# A nanobody against Agromyces dihydrofolate reductase

A tryptophan, flanked by proline and histidine in a loop, marked the site on the target, dihydrofolate reductase from Agromyces sp. Leaf222. Every structure and binding outcome described here was computed, and none was measured at the bench.

Target sequence: MGLVWAEAEGGVIGRDGGMPWHVPEDLAHFKAVTLGAPVVMGRKTWDSLNPRFRPLPGRRNVVVTRQAGWAVEGADAAASVDEALALVGDVDRVWVIGGSELFGSTLALADRLEVTELRHADGAFRPADGDVLAPPVGPEFEPTRGDEHTSASGIRYRFVTYRRP

Starting nanobody: EVQLVESGGGLVQTGGSLRLSCTASGSIFSRRAMGWYRQVPGTQYELVAGILSGGSAFYEDSVKGRFTISRDNAKNTLYLQMNSLKPEDTGMYYCAGYGLLGLPSSWGQGTQVTVSS

This is the structural model for those sequences.
């Protein structure tokens, strides 16, 4: 199981149901990491997607929700992470793609984290009240940090892979 | 939820100009990055331009130097000034904020831009 997210300073992964940034290079990286594997997300993450862009193409979409009777075209529903894993079966890789509650509850099960670190001078990239945060990544994970790049919007980004030794 | 209403489209000759507007309901507009997307029916949606909450703008290469994105947070309004329009700019234009995966949120009905040769 792997987890994948992008975070700004202080671990910010969401604000008011959306993102204060847009990084096309991170979207391309997200696709490259997840394509061909099942993706597991919370209902909030699913609902944040424009219907024209969901389900995420080329990936089995699984939505974890406790809402009874929840069903949509293009996604499998699961009542828990354990149920979601049972649905996808014996596969090489499963990616948890958000949100913060799922990241927190699955971090202990993960053997790989794909984290994009974002920086920008704009104050919107620093934590604000009510922000959604990434789970703390402990010393049980060893990081490999890629080179820093700059997007067209001036956002600096770096891909970091965390693995359990 | 947030409602978005796009307007300002129309029919214009090659080399002409249009100014699109997008009005958002609700108070969260000023805290989001916003963008303009376009589509010719039967094709994929294309990001045209985006703007961060602090005002930093970015553009798709094909429109850079011709289009200018701006925002008025006091009026919850996003603008796209389109100059030197070309027939390939023809399409339905939508505005959106960015959702939790950095993909566009739901948008409105769109506004049609048609550039004649």
């Amino acid at each position: 199981m792997g987890l994948v997210w992008a975070e700004a300073e202080g671990g910010v992964i969401g604000r008011d149901g959306g993102m204060p940034w847009h990084v096309p290079e991170d979207l391309a990286h997200f696709k490259a990491v997840t394509l061909g594997a099942p993706v597991v997300m919370g209902r909030k993450t699913w609902d944040s997607l424009n219907p024209r862009f969901r389900p995420l193409p080329g990936r089995r979409n699984v939505v974890v929700t406790r809402q009874a009777g929840w069903a949509v075209e293009g996604a499998d529903a699961a009542a828990s992470v354990d149920e979601a894993l049972a649905l996808v079966g014996d596969v090489d890789r499963v990616w948890v793609i958000g949100g913060s509650e799922l990241f927190g509850s699955t971090l202990a099960l993960a053997d790989r984290l794909e984290v994009t670190e974002l920086r920008h001078a704009d104050g919107a990239f620093r934590p604000a009240d009510g922000d959604v945060l990434a789970p703390p990544v402990g010393p049980e994970f060893e990081p490999t940090r890629g080179d820093e790049h700059t997007s067209a919007s001036g956002i600096r980004y770096r891909f970091v892979t965390y693995r359990r030794p | 939820e947030v409602q978005l209403v796009e307007s300002g489209g129309g029919l214009v000759q090659t080399g002409g100009s249009l100014r699109l507007s997008c009005t958002a309901s609700g108070s969260i507009f000023s805290r989001r990055a916003m963008g303009w997307y376009r589509q010719v029916p039967g094709t994929q949606y294309e990001l045209v331009a985006g703007i961060l909450s602090g005002g930093s703008a970015f553009y798709e290469d094909s429109v850079k130097g011709r289009f200018t994105i701006s925002r008025d947070n006091a009026k919850n309004t996003l603008y796209l000034q389109m100059n030197s329009l070309k027939p390939e700019d023809t399409g339905m234009y939508y505005c959106a904020g960015y959702g939790l995966l950095g993909l566009p949120s739901s948008w409105g009905q769109g506004t049609q831009v048609t550039v004649s040769s």

Numbering ran sequentially along each chain, not by an antibody scheme, and that target tryptophan was W21. All changes were in the binder, each made on the best design so far, called the parent sequence.

## CDR3 and CDR2 around the tryptophan loop

G99N/G102F replaced two CDR3 glycines that lay lightly against target M19 and its surroundings. The design was a much poorer predicted binder. It could not be placed reliably on the target, so crowding or a strained loop was only a guess.

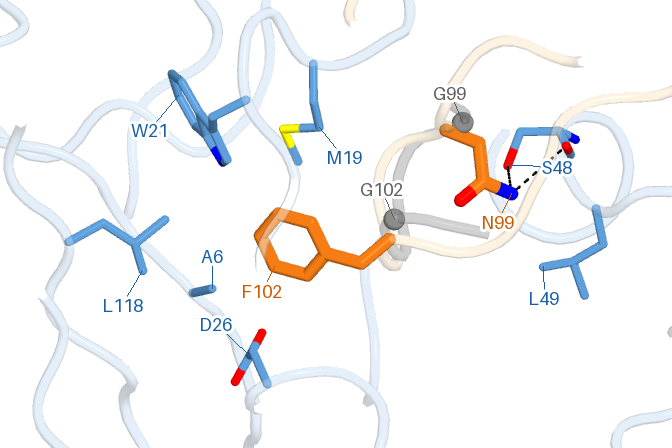
G99N and G102F near target M19, W21 and S48, with old side chains gray, new ones orange and target residues blue. Dashes in these pictures mark polar contacts in a single prediction; a bond that most other predictions lack is treated as absent in the text.

L52E/P104R put charges at a CDR2 leucine touching target W21 and I155, and at a CDR3 proline that met target F53 and shared a backbone hydrogen bond with N50. A far poorer predicted binder resulted, with no dependable pose. Either charge may have suited its nonpolar surroundings badly.

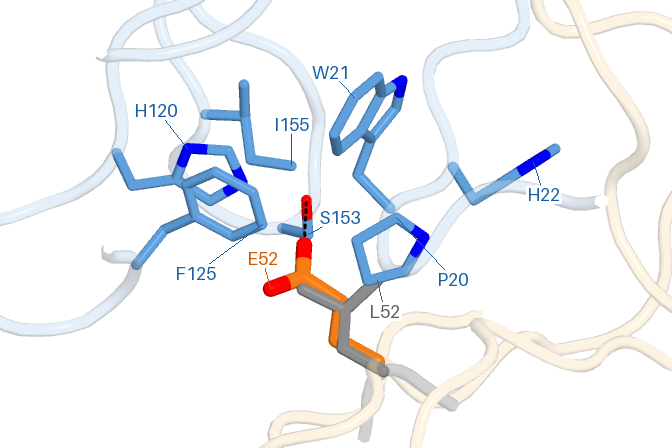
L52E beside target W21, F125 and I155.

L52S/F58Y changed the same leucine and a CDR2 phenylalanine lying against target H22 and S153. This was a better predicted binder and became the parent sequence. S52 touched target F125, while Y58 spanned target H22, P24 and A152. Binder R31 gained a salt bridge to target D131, and binder S56 a hydrogen bond to target H120. The nanobody may have settled more closely, though neither change could be credited alone.

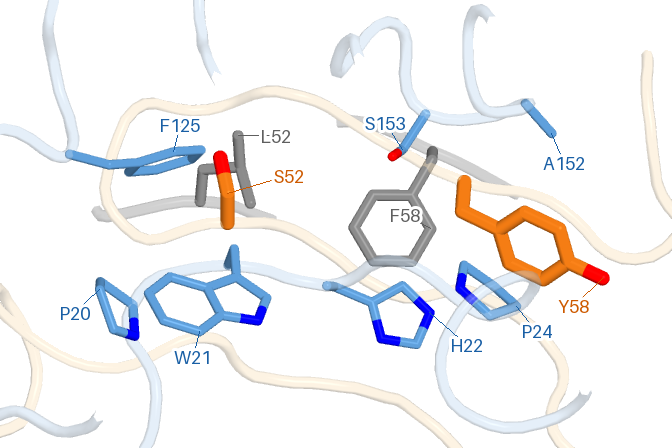
L52S and F58Y with target H22, P24, F125 and A152.

G50R/Y98F/L100T/L101M altered a CDR2 glycine grazing target H22 and three CDR3 residues. Y98 had hydrogen-bonded to target M19 and H22, L100 had met target G17, G18 and S48, and L101 had touched target T45 and L49. The design was a much poorer predicted binder. No trustworthy complex emerged to explain why, although arginine may have been too large for the glycine's space.

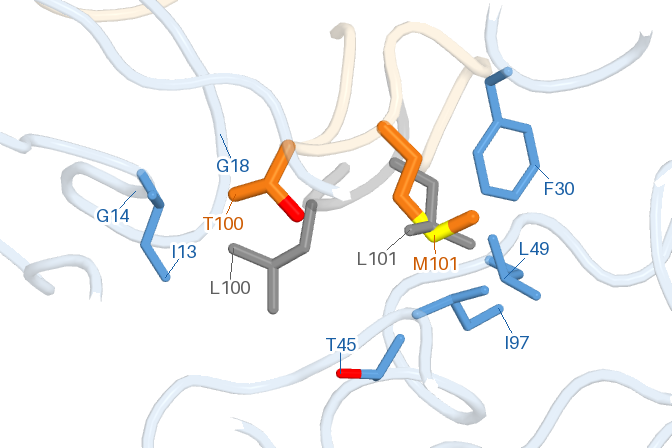
L100T and L101M near target G18, T45 and L49.

## CDR1 and the middle of CDR3

A33R/L103Q changed a CDR1 alanine nestled against target P20, W21 and H22, and a CDR3 leucine contacting target L27 and L49. It gave a far poorer predicted binder whose placement was uncertain. Arginine could have crowded the target loop, and glutamine could have weakened a hydrophobic contact.

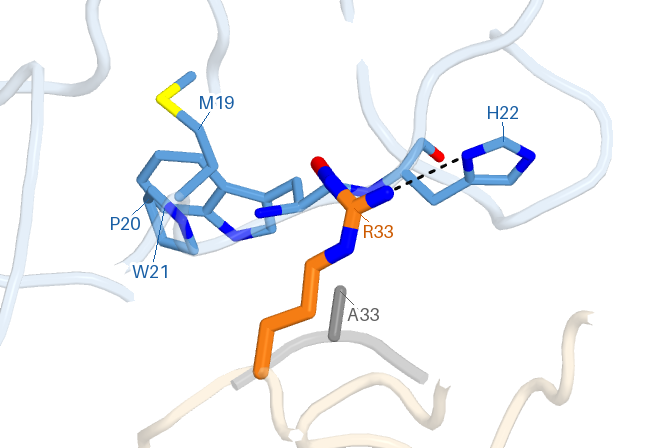
A33R beside target M19, P20, W21 and H22.

S52I/L100A/G102Y/S105H involved positions that had respectively touched target F125, met G17, G18 and S48, brushed M19 and L27, and hydrogen-bonded to N50. The result was a poorer predicted binder. Y102 formed hydrogen bonds to target W21 and D26, and I52 reached target W21, but A100 kept only its backbone bond to target S48. Binder S53 and S56 also lost contacts with target P20 and H120, so the gains may have come at the expense of CDR2's fit.

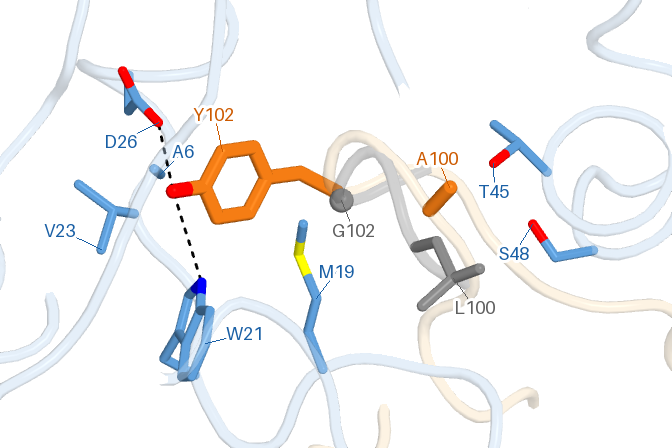
L100A and G102Y among target W21, D26 and S48.

I28H/R31K/R32E/A33W rewrote CDR1, where the first three residues had contacted target D16 and A33 had shared a backbone hydrogen bond with target M19. This was a much poorer predicted binder. K31 held no steady contact, E32 lay near the like charge of target D16, and W33 touched only target H22. Repulsion and added bulk plausibly displaced the loop.

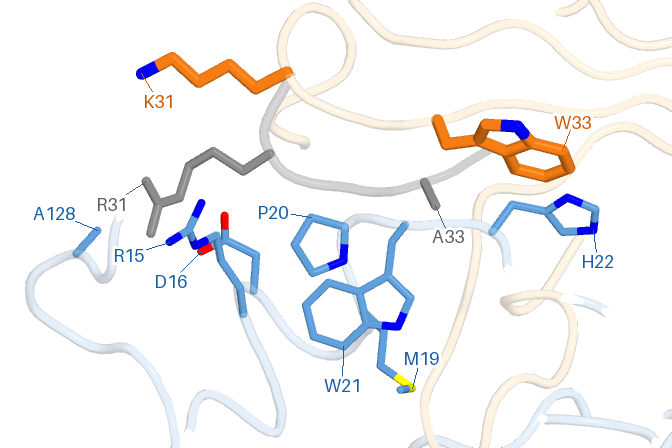
R31K and A33W near target D16, W21 and H22.

R32L/Y98F replaced a CDR1 arginine hydrogen-bonded to the backbone of target D16 and the CDR3 tyrosine bonded to target M19 and H22. The pair made a better predicted binder and was carried forward. L32 lay against target R15 and G18. F98 lost the hydrogen bond to target H22 but kept its ring contact there and its backbone bond to M19. Removing a positive charge near target R15 may have helped, though the changes were not tested separately.

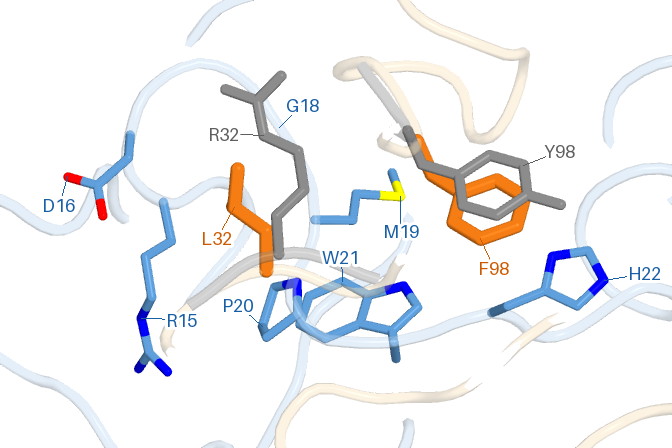
R32L and Y98F with target R15, G18, M19 and H22.

## The flanks of CDR3 and the CDR2 turn

F98Y/P104F restored the tyrosine beside target H22 and replaced the proline at target N50 and F53. The design was a far poorer predicted binder, lacking a reliable pose. Since tyrosine had served in earlier parent sequences, suspicion fell mainly on losing proline, whose ring may have held CDR3 in shape.

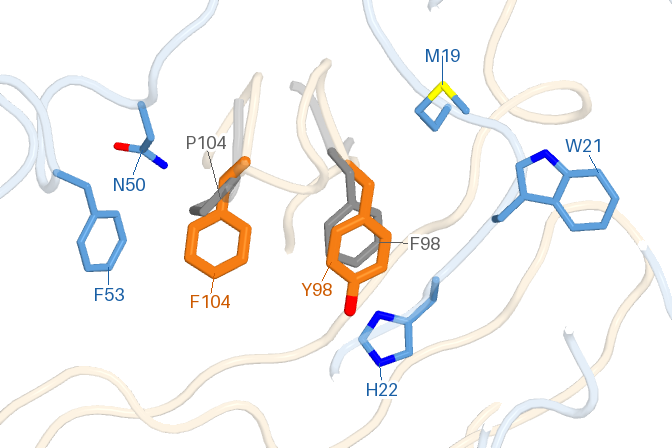
F98Y and P104F near target H22, N50 and F53.

S53T/G99T enlarged a CDR2 serine hydrogen-bonded to target P20 and a CDR3 glycine skimming target G17 to M19 and S48. Predicted binding was essentially unchanged, and the parent sequence stayed. T99 reached target S48 and L49, while T53 lost the side-chain bond to target P20, so gain and loss may have cancelled.

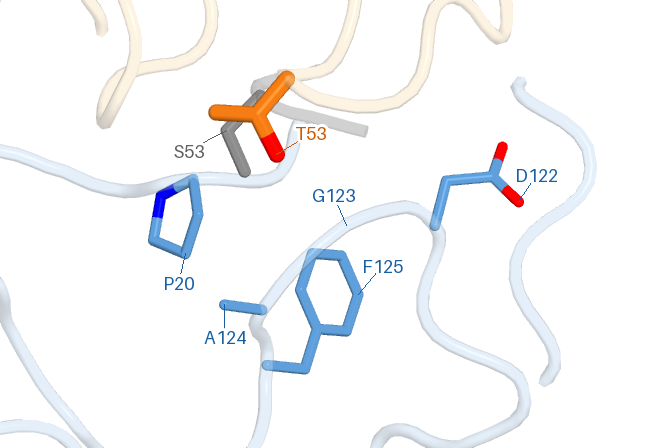
S53T beside target P20, A124 and F125.

S53T/Y58I/G102N/S105L changed residues that had respectively met target P20, the patch around H22 and A152, the edges of M19 and L27, and N50. It proved a much poorer predicted binder. T53 and I58 kept their partners, N102 bonded to the backbone of target V23, and L105 added target S48. However, binder L100 left target G17, G18 and S48. CDR3 may have shifted, but the contacts did not clearly explain so large a drop.

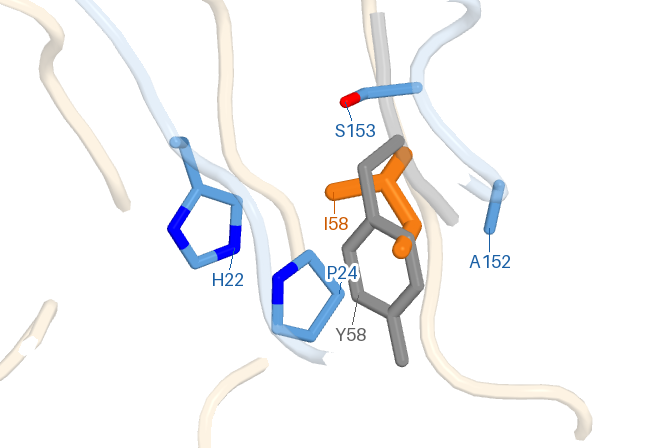
Y58I against target H22, P24, A152 and S153.

In R31K/S56A/L103V/S105A, the arginine had formed salt bridges with target D16 and D131, the serines had bonded to target H120 and N50, and the leucine had touched target L27 and L49. The outcome was a far poorer predicted binder. K31 kept target D16 but lost D131, A56 gave up target H120, and V103 traded target L27 for F53. The shorter side chains probably reached less well.

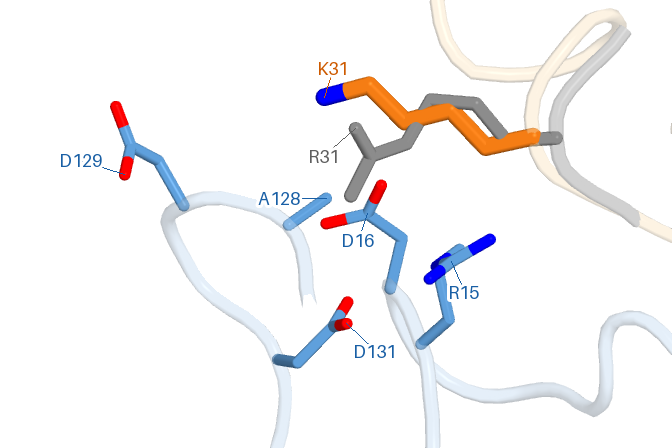
R31K near target R15, D16 and D131.

S53T/F98W/L103K/S106R altered residues lying respectively at target P20, at M19 and H22, at L27 and L49, and loosely by N50 and P51. This much poorer predicted binder had no credible placement. A lysine between target leucines was one plausible cause, and the bulkier tryptophan another.

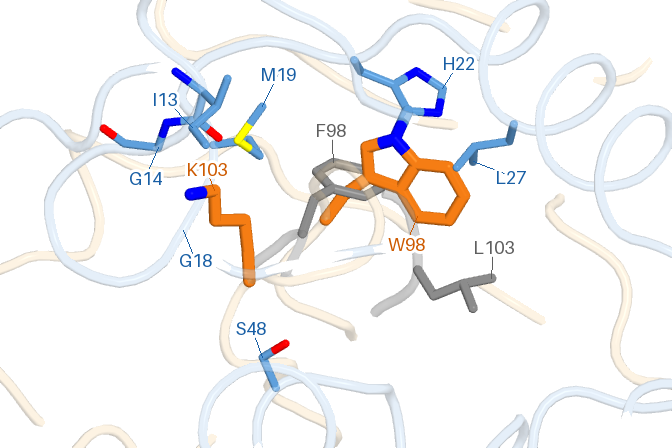
F98W and L103K near target M19, H22 and L27.

I28P/G54T/S56E/G99T spanned all three loops. I28 had touched target D16 and S56 had bonded to target H120, while G54 only grazed target A124 and G99 the area around target M19 and S48. The design was a better predicted binder and became the parent sequence. P28 still met target D16, T54 and E56 both hydrogen-bonded to target H120, and T99 rested on target S48 and L49. G99T had earlier appeared in a neutral pair, so the added bonding at H120 was an attractive but unproven explanation.

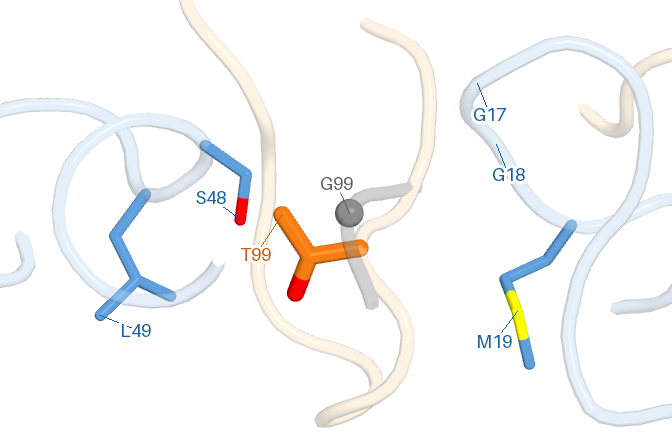
G99T among target G18, M19, S48 and L49.

## The acidic rim and the hydrophobic pocket

R31K/L103G changed the arginine bridging target D16 and D131 and the leucine against target L27 and L49. It yielded a much poorer predicted binder. K31 lost the salt bridge to target D131, and G103 scarcely reached target L27. Either loss could have been responsible.

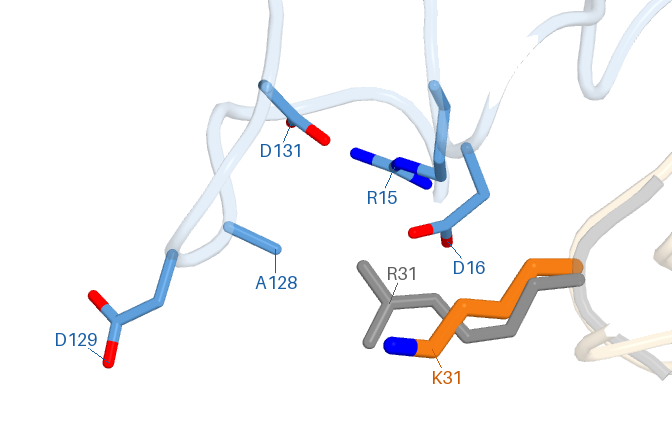
R31K with target R15, D16, D129 and D131.

L32V/S106T changed a CDR1 leucine on target D16 and G18 and a CDR3 serine loosely beside target S48, N50 and P51. This comparable predicted binder was not kept. Both new residues retained the old partners, suggesting tolerance of small differences in shape.

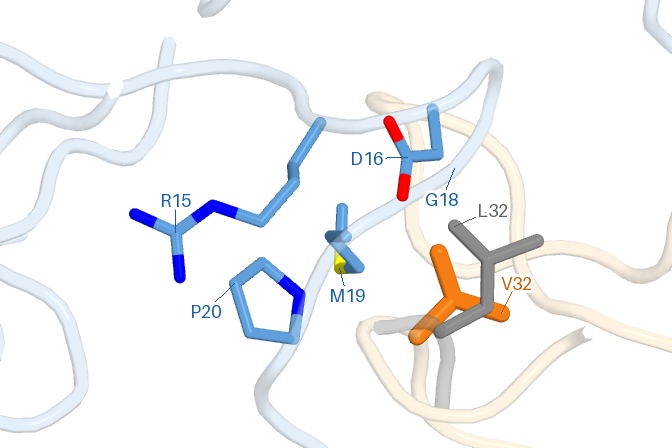
L32V beside target R15, D16 and G18.

L32I/S106F revisited those positions, at target D16 and G18 and near P51. Predicted binding again held level, and the parent sequence remained. I32 kept the leucine's contacts, and F106 leaned on target P51, apparently too peripheral a contact to matter.

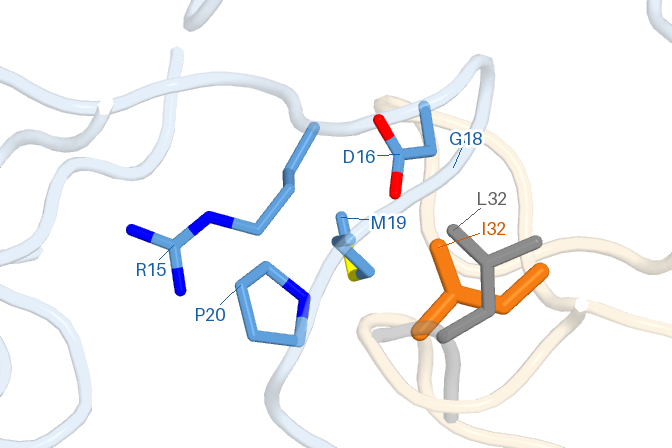
L32I beside target R15, D16 and G18.

G50Q/Y58H/L100V/L101N changed CDR2 and CDR3. G50 had grazed target H22, and Y58 had covered target H22, P24 and A152. L100 by now made only faint contacts, while L101 sat among target F30, T45, L49 and I97. The design was an equivalent predicted binder and was not adopted. V100 took up target F30, L49 and I97, N101 hydrogen-bonded to target D26, and Q50 bonded to the backbone of target H22, which H58 no longer touched. Valine seemed to have inherited the pocket-filling role of L101.

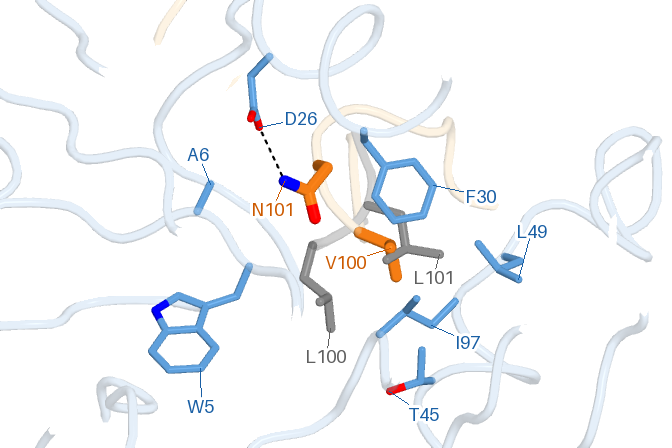
L100V and L101N among target D26, F30, L49 and I97.

## The whole interface

The best design carried I28P/R32L/L52S/G54T/S56E/F58Y/Y98F/G99T. It was a far better predicted binder than the start, with a confidently modelled interface.

Final sequence: EVQLVESGGGLVQTGGSLRLSCTASGSPFSRLAMGWYRQVPGTQYELVAGISSTGEAYYEDSVKGRFTISRDNAKNTLYLQMNSLKPEDTGMYYCAGFTLLGLPSSWGQGTQVTVSS

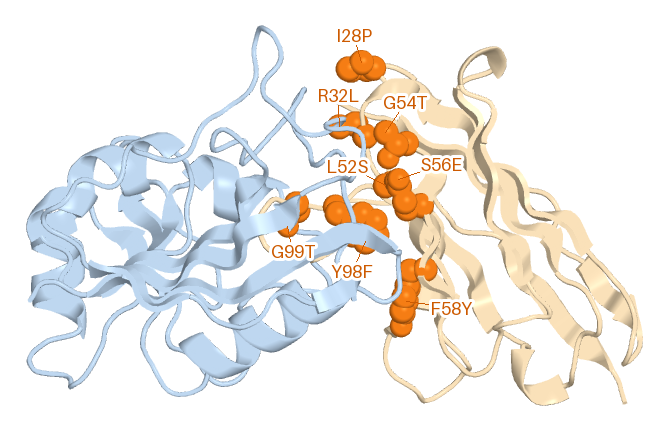
The final complex, with the target pale blue, the binder pale orange and side chains differing from the start as orange spheres.

The predictions favored a binder that followed the target's M19 to H22 loop closely, with a small A33 and S53 making backbone hydrogen bonds and aromatic residues at 58 and 98 beside target H22. They favored arginine at 31 for target D16 and D131, an aliphatic residue at 32, a small serine at 52, and hydrogen-bonding partners for target H120 at 54 and 56. In CDR3, the preferred pattern was threonine at 99, a hydrophobic side chain from 100 or 101 near target F30 and I97, leucine at 103, and proline at 104, which joined framework Y37, Y45 and W107 around target F53. Binder position 106 accepted both threonine and phenylalanine.

The predictions argued against lysine at 31, negative charge at 32, bulk at 33, and replacing G102, L103 or P104. Those changes always came with others, so each warning remained an inference.